# Designing a helical minibinder for a Larkinella TfoX/Sxy family protein

The site on this TfoX/Sxy family protein from Larkinella mixed exposed hydrophobic side chains with charged ones, many of them acidic. A binder had to cover the nonpolar surface without cutting the neighbouring carboxylates off from water and leaving them unpaired.

Target sequence: MAYNEKLANRVREELASFPTLEEQTKRGGLSFRIDHKLVVHVKDDELMIRCEKEMTDELSGRPGARPYVMKGRQVMKGWLLIDPVGTSRQADLTDWLIITLAATARAKTTRKRAK

Starting binder sequence: SLREFARRLIEALRERKEVVSVREIYRIVQGVAARGHGSEEDYYRAALRELRRAVRERRRRLAQ

Predicted complex (target, then binder):
């Protein structure tokens, strides 16, 4: 049923300055979007974030971090799950948010025009 | 290596969060990414350069 509301509030506070911040409940979790791109998903006590694909393995070595694994054990480079030990300190949460923001900012923003 | 450049960016962002806000960090990276780059390395170099410029500008204003 849900997501840890205290964790979600901590994320919300850090992202509140973004004018394009959107929140959407999905499957009992809470998705945070900036510029219509998923930045953070909070479900249960876990945080799901983006990262630079090249850093997935290294960042997975940090406390509480592991690669996001799709159904069927497919590792999704560029995505991490962070357990409570990795977010318990606000400084650590902020560090993860900076990582996901940097990765999200470079996700393609396509401004297609008529040819 | 490409991973080394990515690590340098992440570490630089973490060290500078006390000087520039998360919103400014996002704006800097987004602006760099919107410019065309010949390689991923060029992107990381440009992002690091712009972050350093923003930090220098902020420090100059605070020093007045």
């Amino acid at each position: 049923m849900a997501y840890n509301e205290k964790l979600a509030n901590r994320v919300r506070e850090e992202l509140a300055s973004f004018p394009t911040l959107e929140e959407q409940t999905k499957r009992g979790g809470l998705s945070f979007r900036i510029d219509h791109k998923l930045v953070v998903h909070v479900k249960d006590d876990e945080l799901m974030i983006r990262c630079e694909k090249e850093m997935t393995d290294e960042l997975s070595g940090r406390p509480g971090a592991r690669p996001y694994v799709m159904k069927g054990r497919q590792v999704m480079k560029g995505w991490l799950l962070i357990d409570p030990v990795g977010t318990s300190r606000q400084a650590d949460l902020t560090d993860w948010l900076i990582i996901t923001l940097a990765a999200t900012a470079r996700a393609k923003t396509t401004r297609k025009r008529a040819k | 290596s490409l991973r080394e450049f990515a690590r340098r960016l992440i570490e630089a962002l973490r060290e500078r969060k006390e000087v520039v806000s998360v919103r400014e960090i996002y704006r800097i990276v987004q602006g760099v990414a919107a410019r065309g780059h010949g390689s991923e390395e060029d992107y990381y170099r440009a992002a690091l350069r712009e972050l350093r410029r923003a930090v220098r500008e902020r420090r100059r204003r605070l020093a007045q």

The binder had 64 residues and three helices. Helix 1 ran from target E54, M55 and E58 toward D95 and I98. Helix 2 covered target F18, I34, L101 and A105, beside D35, and helix 3 met target E52, E54 and R106.

All structures and outcomes were computed, not measured, with each effect judged by comparing modelled interfaces. Each mutant was made from the running best, initially the starting design.

## L13E

The binder bearing L13E was predicted to underperform the running best. In helix 1, L13 had rested against target I98. Glutamate kept that contact, although binder A6 lost touch with target E52. A carboxylate beside isoleucine sheds water without gaining a polar partner, which probably explained the cost. Leucine stayed.

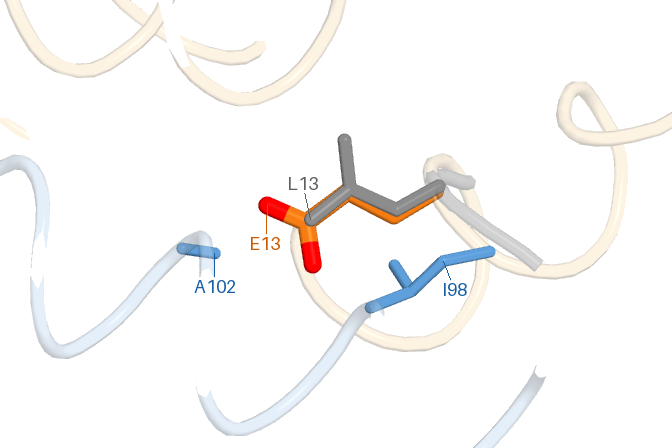
L13E beside target I98 and A102, with the old side chain gray, the new one orange and target residues blue. Each close-up shows one of several predicted models, with close polar atoms joined by dashes; the text goes by what most predictions agree on, which may be fewer bonds.

## R7Q

Binding was modelled for R7Q, which neither helped nor hurt appreciably. R7, in helix 1, had lain against target M55 and formed a salt bridge with target E58. Glutamine still touched M55 and hydrogen-bonded to E58, while binder R3 and A6 lost their contacts with target E54 and E52, respectively. A neutral donor of sufficient reach could apparently stand in for the charge. With nothing gained, arginine was retained.

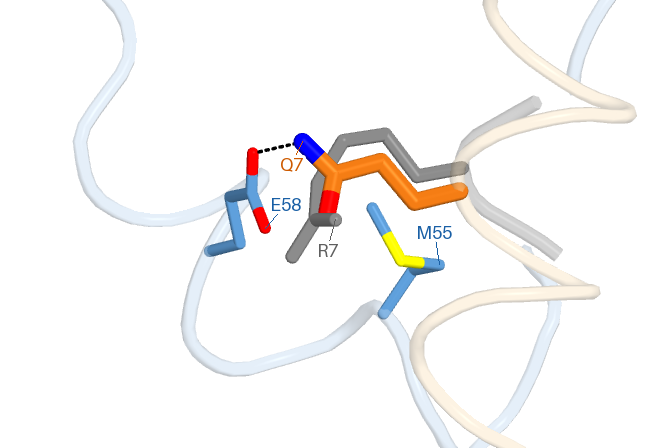
R7Q with target M55 and E58.

## Y44R

The Y44R variant was predicted to lose a great deal of affinity and was set aside. From helix 3, Y44 had hydrogen-bonded to target E52, E54 and R106 while leaning on E52. The mutant could not be placed reliably, so its contacts were unknown. Arginine might have suited the glutamates, but it removed the ring and may have been repelled by target R106.

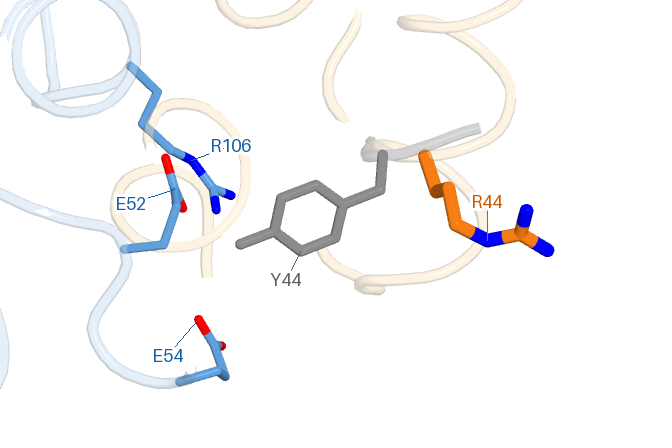
Y44R overlaid on the earlier pose, with target E52, E54 and R106.

## Y26M

The Y26M substitution sharply reduced predicted affinity. Y26, in helix 2, had nestled among target F18, I34, L101, T104 and A105 and hydrogen-bonded to target D35. No dependable binding mode emerged with methionine. Hydrophobicity alone seemed insufficient, since this flexible chain offered neither a broad ring face nor a hydroxyl. The edit was dropped.

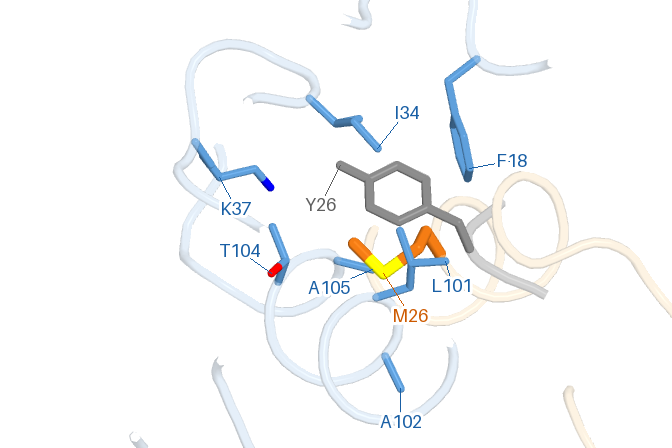
Y26M overlaid on the earlier pose, with target residues including F18, I34, L101 and A105.

## Y26R

After Y26R, the computed affinity was far lower, and the binder's position was again uncertain. Arginine could in principle have paired with target D35, but it would have brought charge into the largely nonpolar hollow around target F18 and L101. Together, the two replacements suggested that this spot favored an aromatic body with a polar tip. Y26 stayed.

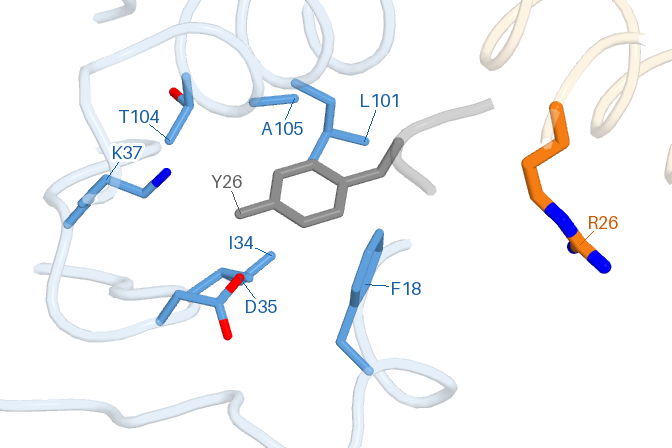
Y26R overlaid on the earlier pose, with target residues including F18, D35, K37 and L101.

## K17I

The binder bearing K17I fell short of the running best in the prediction and was not kept. K17, in helix 1, had formed a salt bridge with target D95 and touched target I98, whereas isoleucine held no lasting contact. The shorter, branched side chain probably lacked the reach to use the hydrophobic surface, and it had no charge to offer the aspartate.

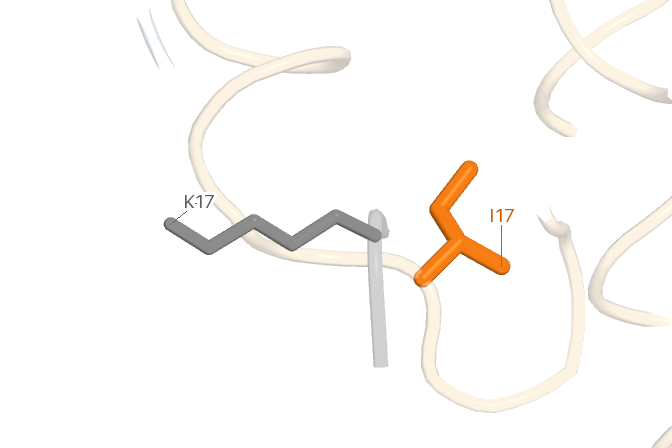
K17I with the old binder overlaid on the new pose and no target residue close enough to draw.

## R7D

Binding was modelled for R7D, which hurt it severely. Where arginine had touched target M55 and paired with E58, aspartate yielded no trustworthy complex. Because glutamine had been tolerated, losing the positive charge was unlikely to be the whole cause. A short acid facing another acid was the more plausible problem, and R7 remained.

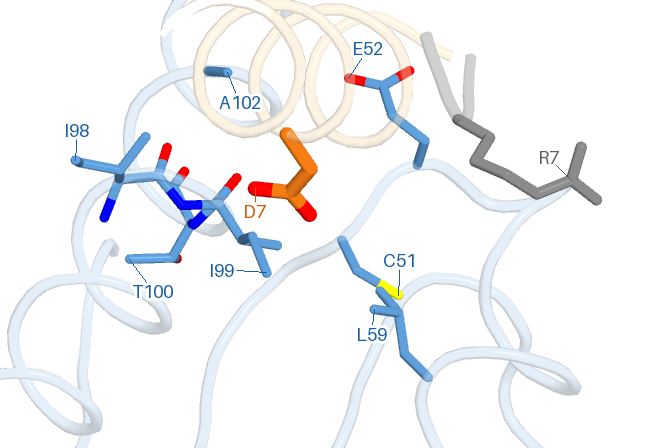
R7D overlaid on the earlier pose, with target residues including E52, L59, I98 and I99.

## V22Y

The V22Y variant was predicted to gain affinity and became the running best. In helix 2, valine had touched target F18 and L101. Tyrosine kept both, extended to target E14, L97 and I98, and hydrogen-bonded to E14. The ring seemed to fill nonpolar space that valine had left open while bringing its hydroxyl to an acid at the edge.

Elsewhere, binder Y26 gained a hydrogen bond to target K37. Binder R23 lost its hydrogen bond to the target S17 backbone and its contact with target P19, and binder A6 parted from target E52.

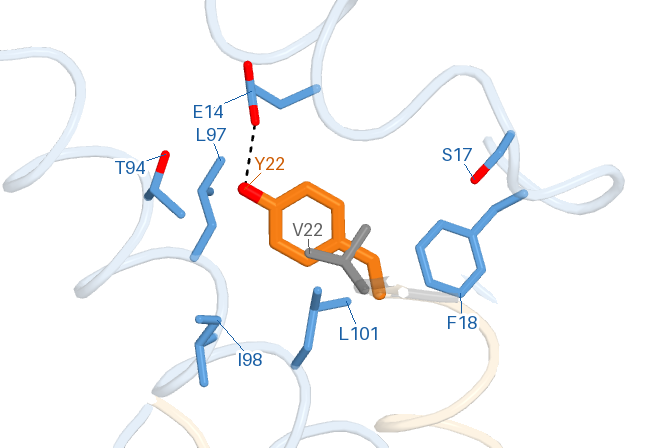
V22Y with target residues including E14, F18, L97, I98 and L101.

## R7N

The R7N substitution greatly reduced predicted affinity relative to the running best, which now carried V22Y. No reliable arrangement replaced the one in which R7 met target M55 and E58. Asparagine carries the same amide as glutamine on a chain one methylene shorter, so reach probably mattered, although the two were tried in different backgrounds. The edit was discarded.

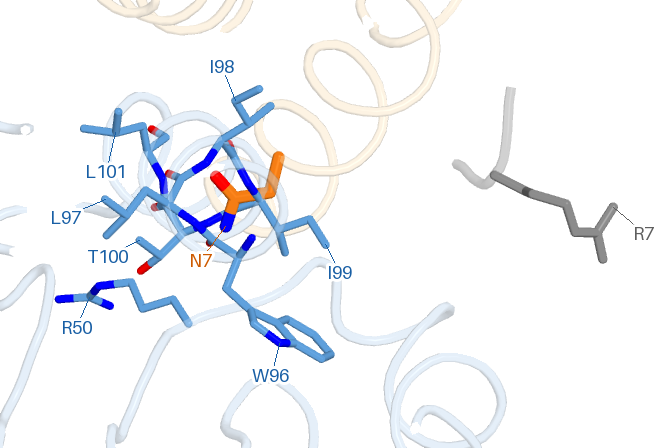
R7N overlaid on the earlier pose, with target residues including R50, W96, I98 and I99.

## R3E

After R3E, the expected affinity was about the same. Near the start of helix 1, R3 had only grazed target E54, M55 and E58. Glutamate settled against E54 and lay near the like charge of E58. Water may have screened the repulsion at this peripheral position. The running best kept R3.

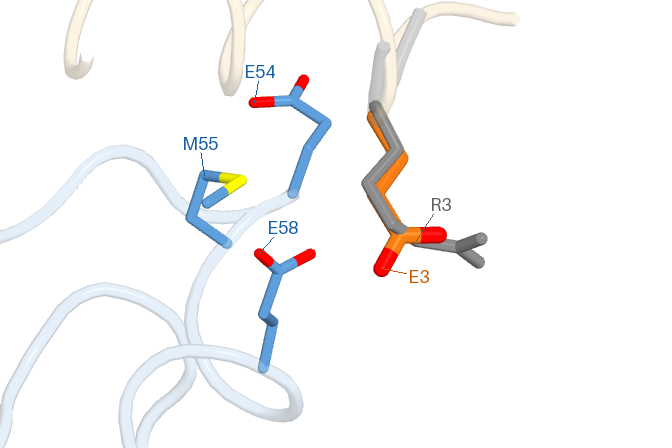
R3E with target E54, M55 and E58.

## R7E

The binder bearing R7E was predicted to underperform the running best by a wide margin and was rejected. Glutamate gave up arginine's contacts with target M55 and E58 and found no stable substitute. The binder shifted, separating its L2, A6 and R14 from target E54, M55 and D95, respectively. Glutamate is about as long as glutamine, so the likely fault was presenting E58 with a negative charge in place of a hydrogen-bond donor.

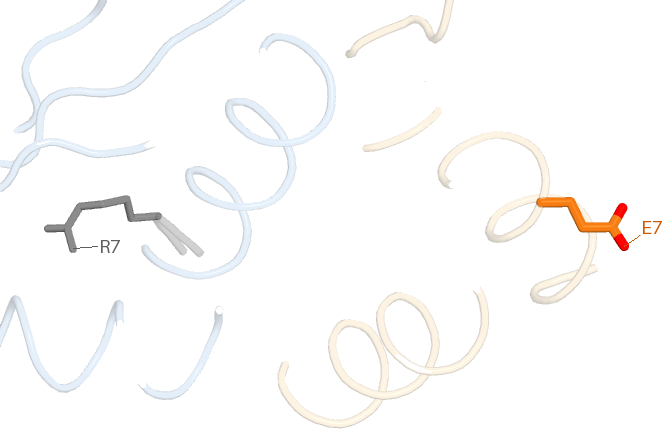
R7E with the old binder overlaid on the new pose and no target residue within drawing range.

## Q30E

Binding was computed for Q30E, which weakened it greatly. Q30, in helix 2, had hydrogen-bonded to target D35, and the mutant had no well-defined placement. The edit preserved shape but exchanged a donor amide for a carboxylate, probably turning attraction to D35 into repulsion. Glutamine was kept.

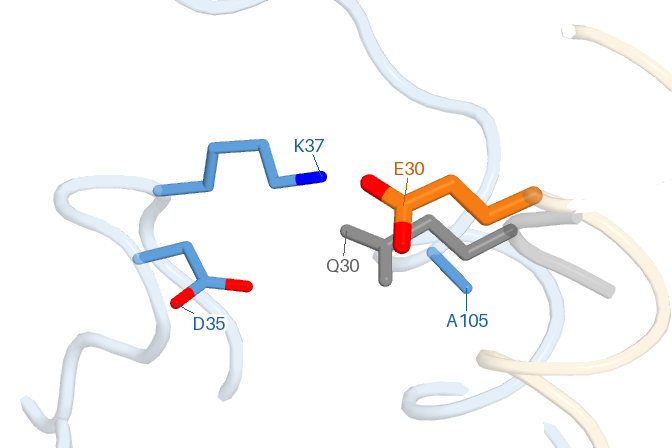
Q30E overlaid on the earlier pose, with target D35, K37 and A105.

## L13W

The L13W variant was expected to lose much of its affinity. Tryptophan retained leucine's contact with target I98 and added target L101 and A102, while binder R14 came near the like-charged target R62. The contacts did not clearly explain so large a loss, though the bulky ring may have disturbed the fit between helices. Taken with L13E, the result suggested a place for a medium-sized hydrophobic residue, and L13 remained.

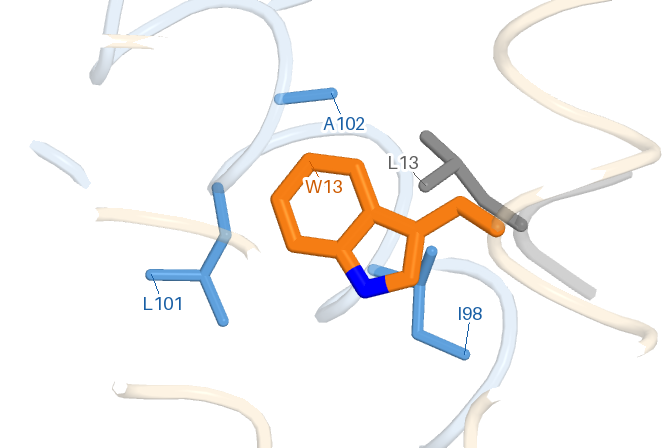
L13W with target I98, L101 and A102.

## R14N

The R14N substitution strongly reduced modelled affinity and was not adopted. In the running best, R14 reached from helix 1 to form a salt bridge with target D95. Asparagine made no persistent contact, and the binder moved. Binder R7 lost its salt bridge to target E58, and binder L2 and R23 left target E54 and S17. The long cation may therefore have helped hold the whole interface in register.

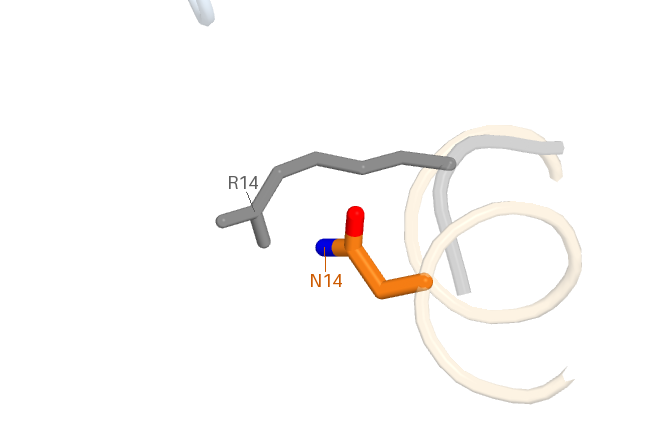
R14N with the old binder overlaid on the new pose and no target residue near enough to show.

## Y22K

After Y22K, the predicted affinity was much lower. Tyrosine had hydrogen-bonded to target E14 and covered target F18, L97, I98 and L101, while the lysine mutant could not be positioned with confidence. Although lysine might have paired with E14, even valine had supported a defined complex. Nonpolar coverage thus appeared to be the first requirement here, and Y22 stayed.

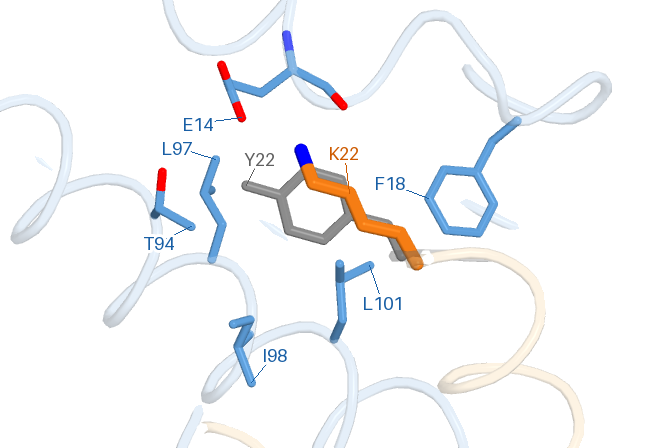
Y22K overlaid on the earlier pose, with target residues including E14, F18, I98 and L101.

## R7Y

The binder bearing R7Y was computed to fall far behind the running best. Tyrosine still lay against target M55 and E58, but no hydrogen bond replaced the salt bridge. Of the residues tried here, only arginine and glutamine were seen to make a polar link to E58, suggesting that a rigid ring could not aim its donor as a long, flexible chain could. R7 was retained.

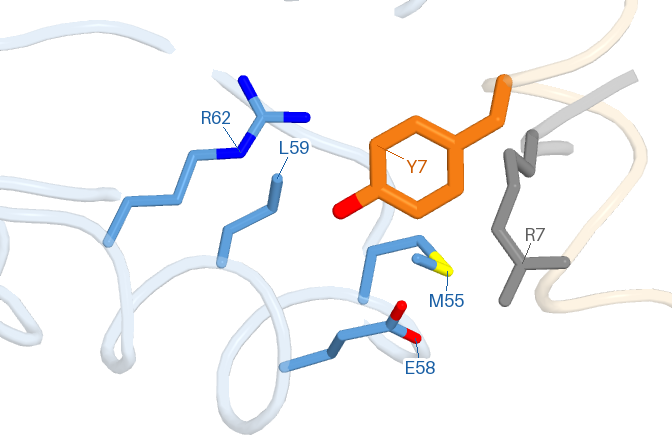
R7Y with the old binder overlaid on the new pose, beside target M55, E58, L59 and R62.

## A6W

Binding was modelled for A6W, which left it essentially unchanged. In helix 1, alanine had touched only target M55, whereas tryptophan also reached target E52, L59 and I99. Binder R3 gained contact with M55, but binder R7 and I10 lost theirs, and binder Y44 no longer leaned on target E52. The ring seemed to gain surface at its neighbours' expense, and alanine was kept.

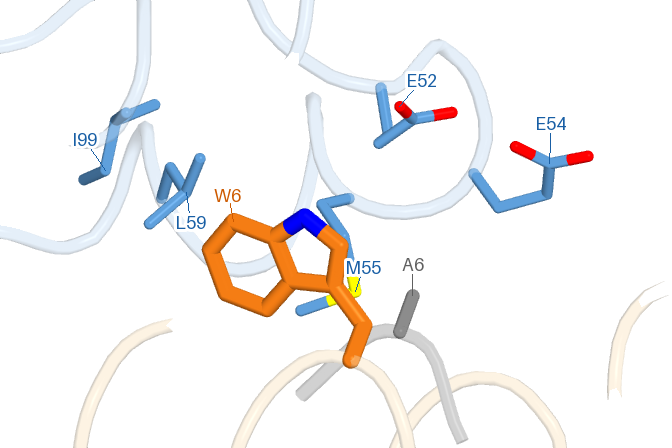
A6W with target E52, E54, M55, L59 and I99.

## R16A

The R16A variant was predicted to gain affinity and became the running best. Neither arginine nor alanine at this helix 1 position had a sustained contact with the target. Elsewhere, binder L13 and R23 gained contacts with target A102 and P19, while binder K17 and Y22 lost those with target I98 and L97. These exchanges did not explain the gain. Alanine may have acted indirectly, by favoring the helix or easing charge crowding in a basic stretch.

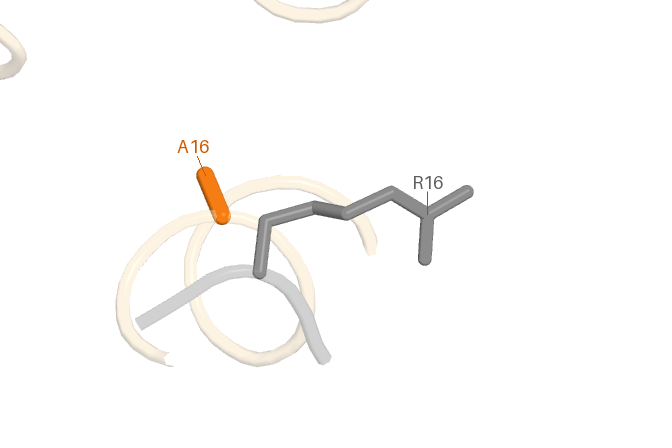
R16A, with no target residue close enough to draw.

## The R16A/V22Y design

The overall best carried R16A/V22Y. Its interface was modelled with confidence, and it was predicted to bind far better than the starting design.

Final binder sequence: SLREFARRLIEALREAKEVVSYREIYRIVQGVAARGHGSEEDYYRAALRELRRAVRERRRRLAQ

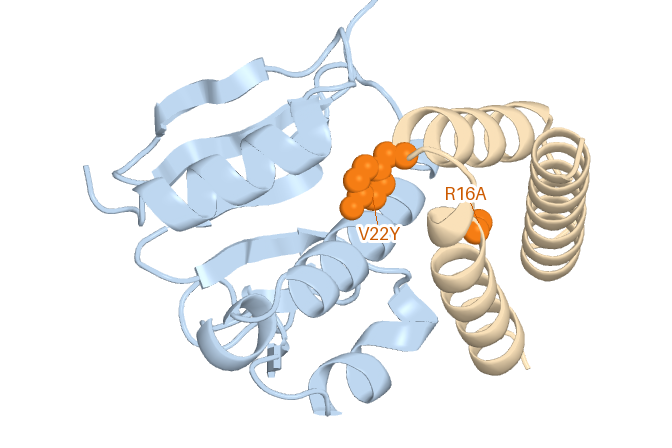
The whole final complex, with the target pale blue, the binder pale orange and the R16A/V22Y side chains as orange spheres.

## What this target wanted from a binder

The predictions favored tyrosines at binder positions 22 and 26, with rings covering the patch around target F18 and L101 and hydroxyls available to target E14, D35 and K37. Binder Y44 appeared to anchor helix 3 at target E52 and E54. The cations tried at these three positions all fared badly despite the nearby acids, as did methionine at 26. At binder position 13, leucine was preferred to either an acid or a bulky ring.

Around that core, the models favored donors long enough to reach the target's carboxylates: binder arginine or glutamine at 7 for target E58, arginine at 14 for target D95, and glutamine at 30 for target D35. Lysine was preferred to isoleucine at 17, although in the final model it touched target T94 and had no salt bridge. The choices to avoid were acids at 7 or 30, asparagine at 7 or 14, and tyrosine at 7.

Binder positions 3 and 6 each tolerated a large change without benefit, and alanine was favored at 16, outside the direct interface. Touching more of the target did not by itself raise predicted affinity. Added bulk paid off only at position 22, where it matched both the nonpolar surface and the acid beside it.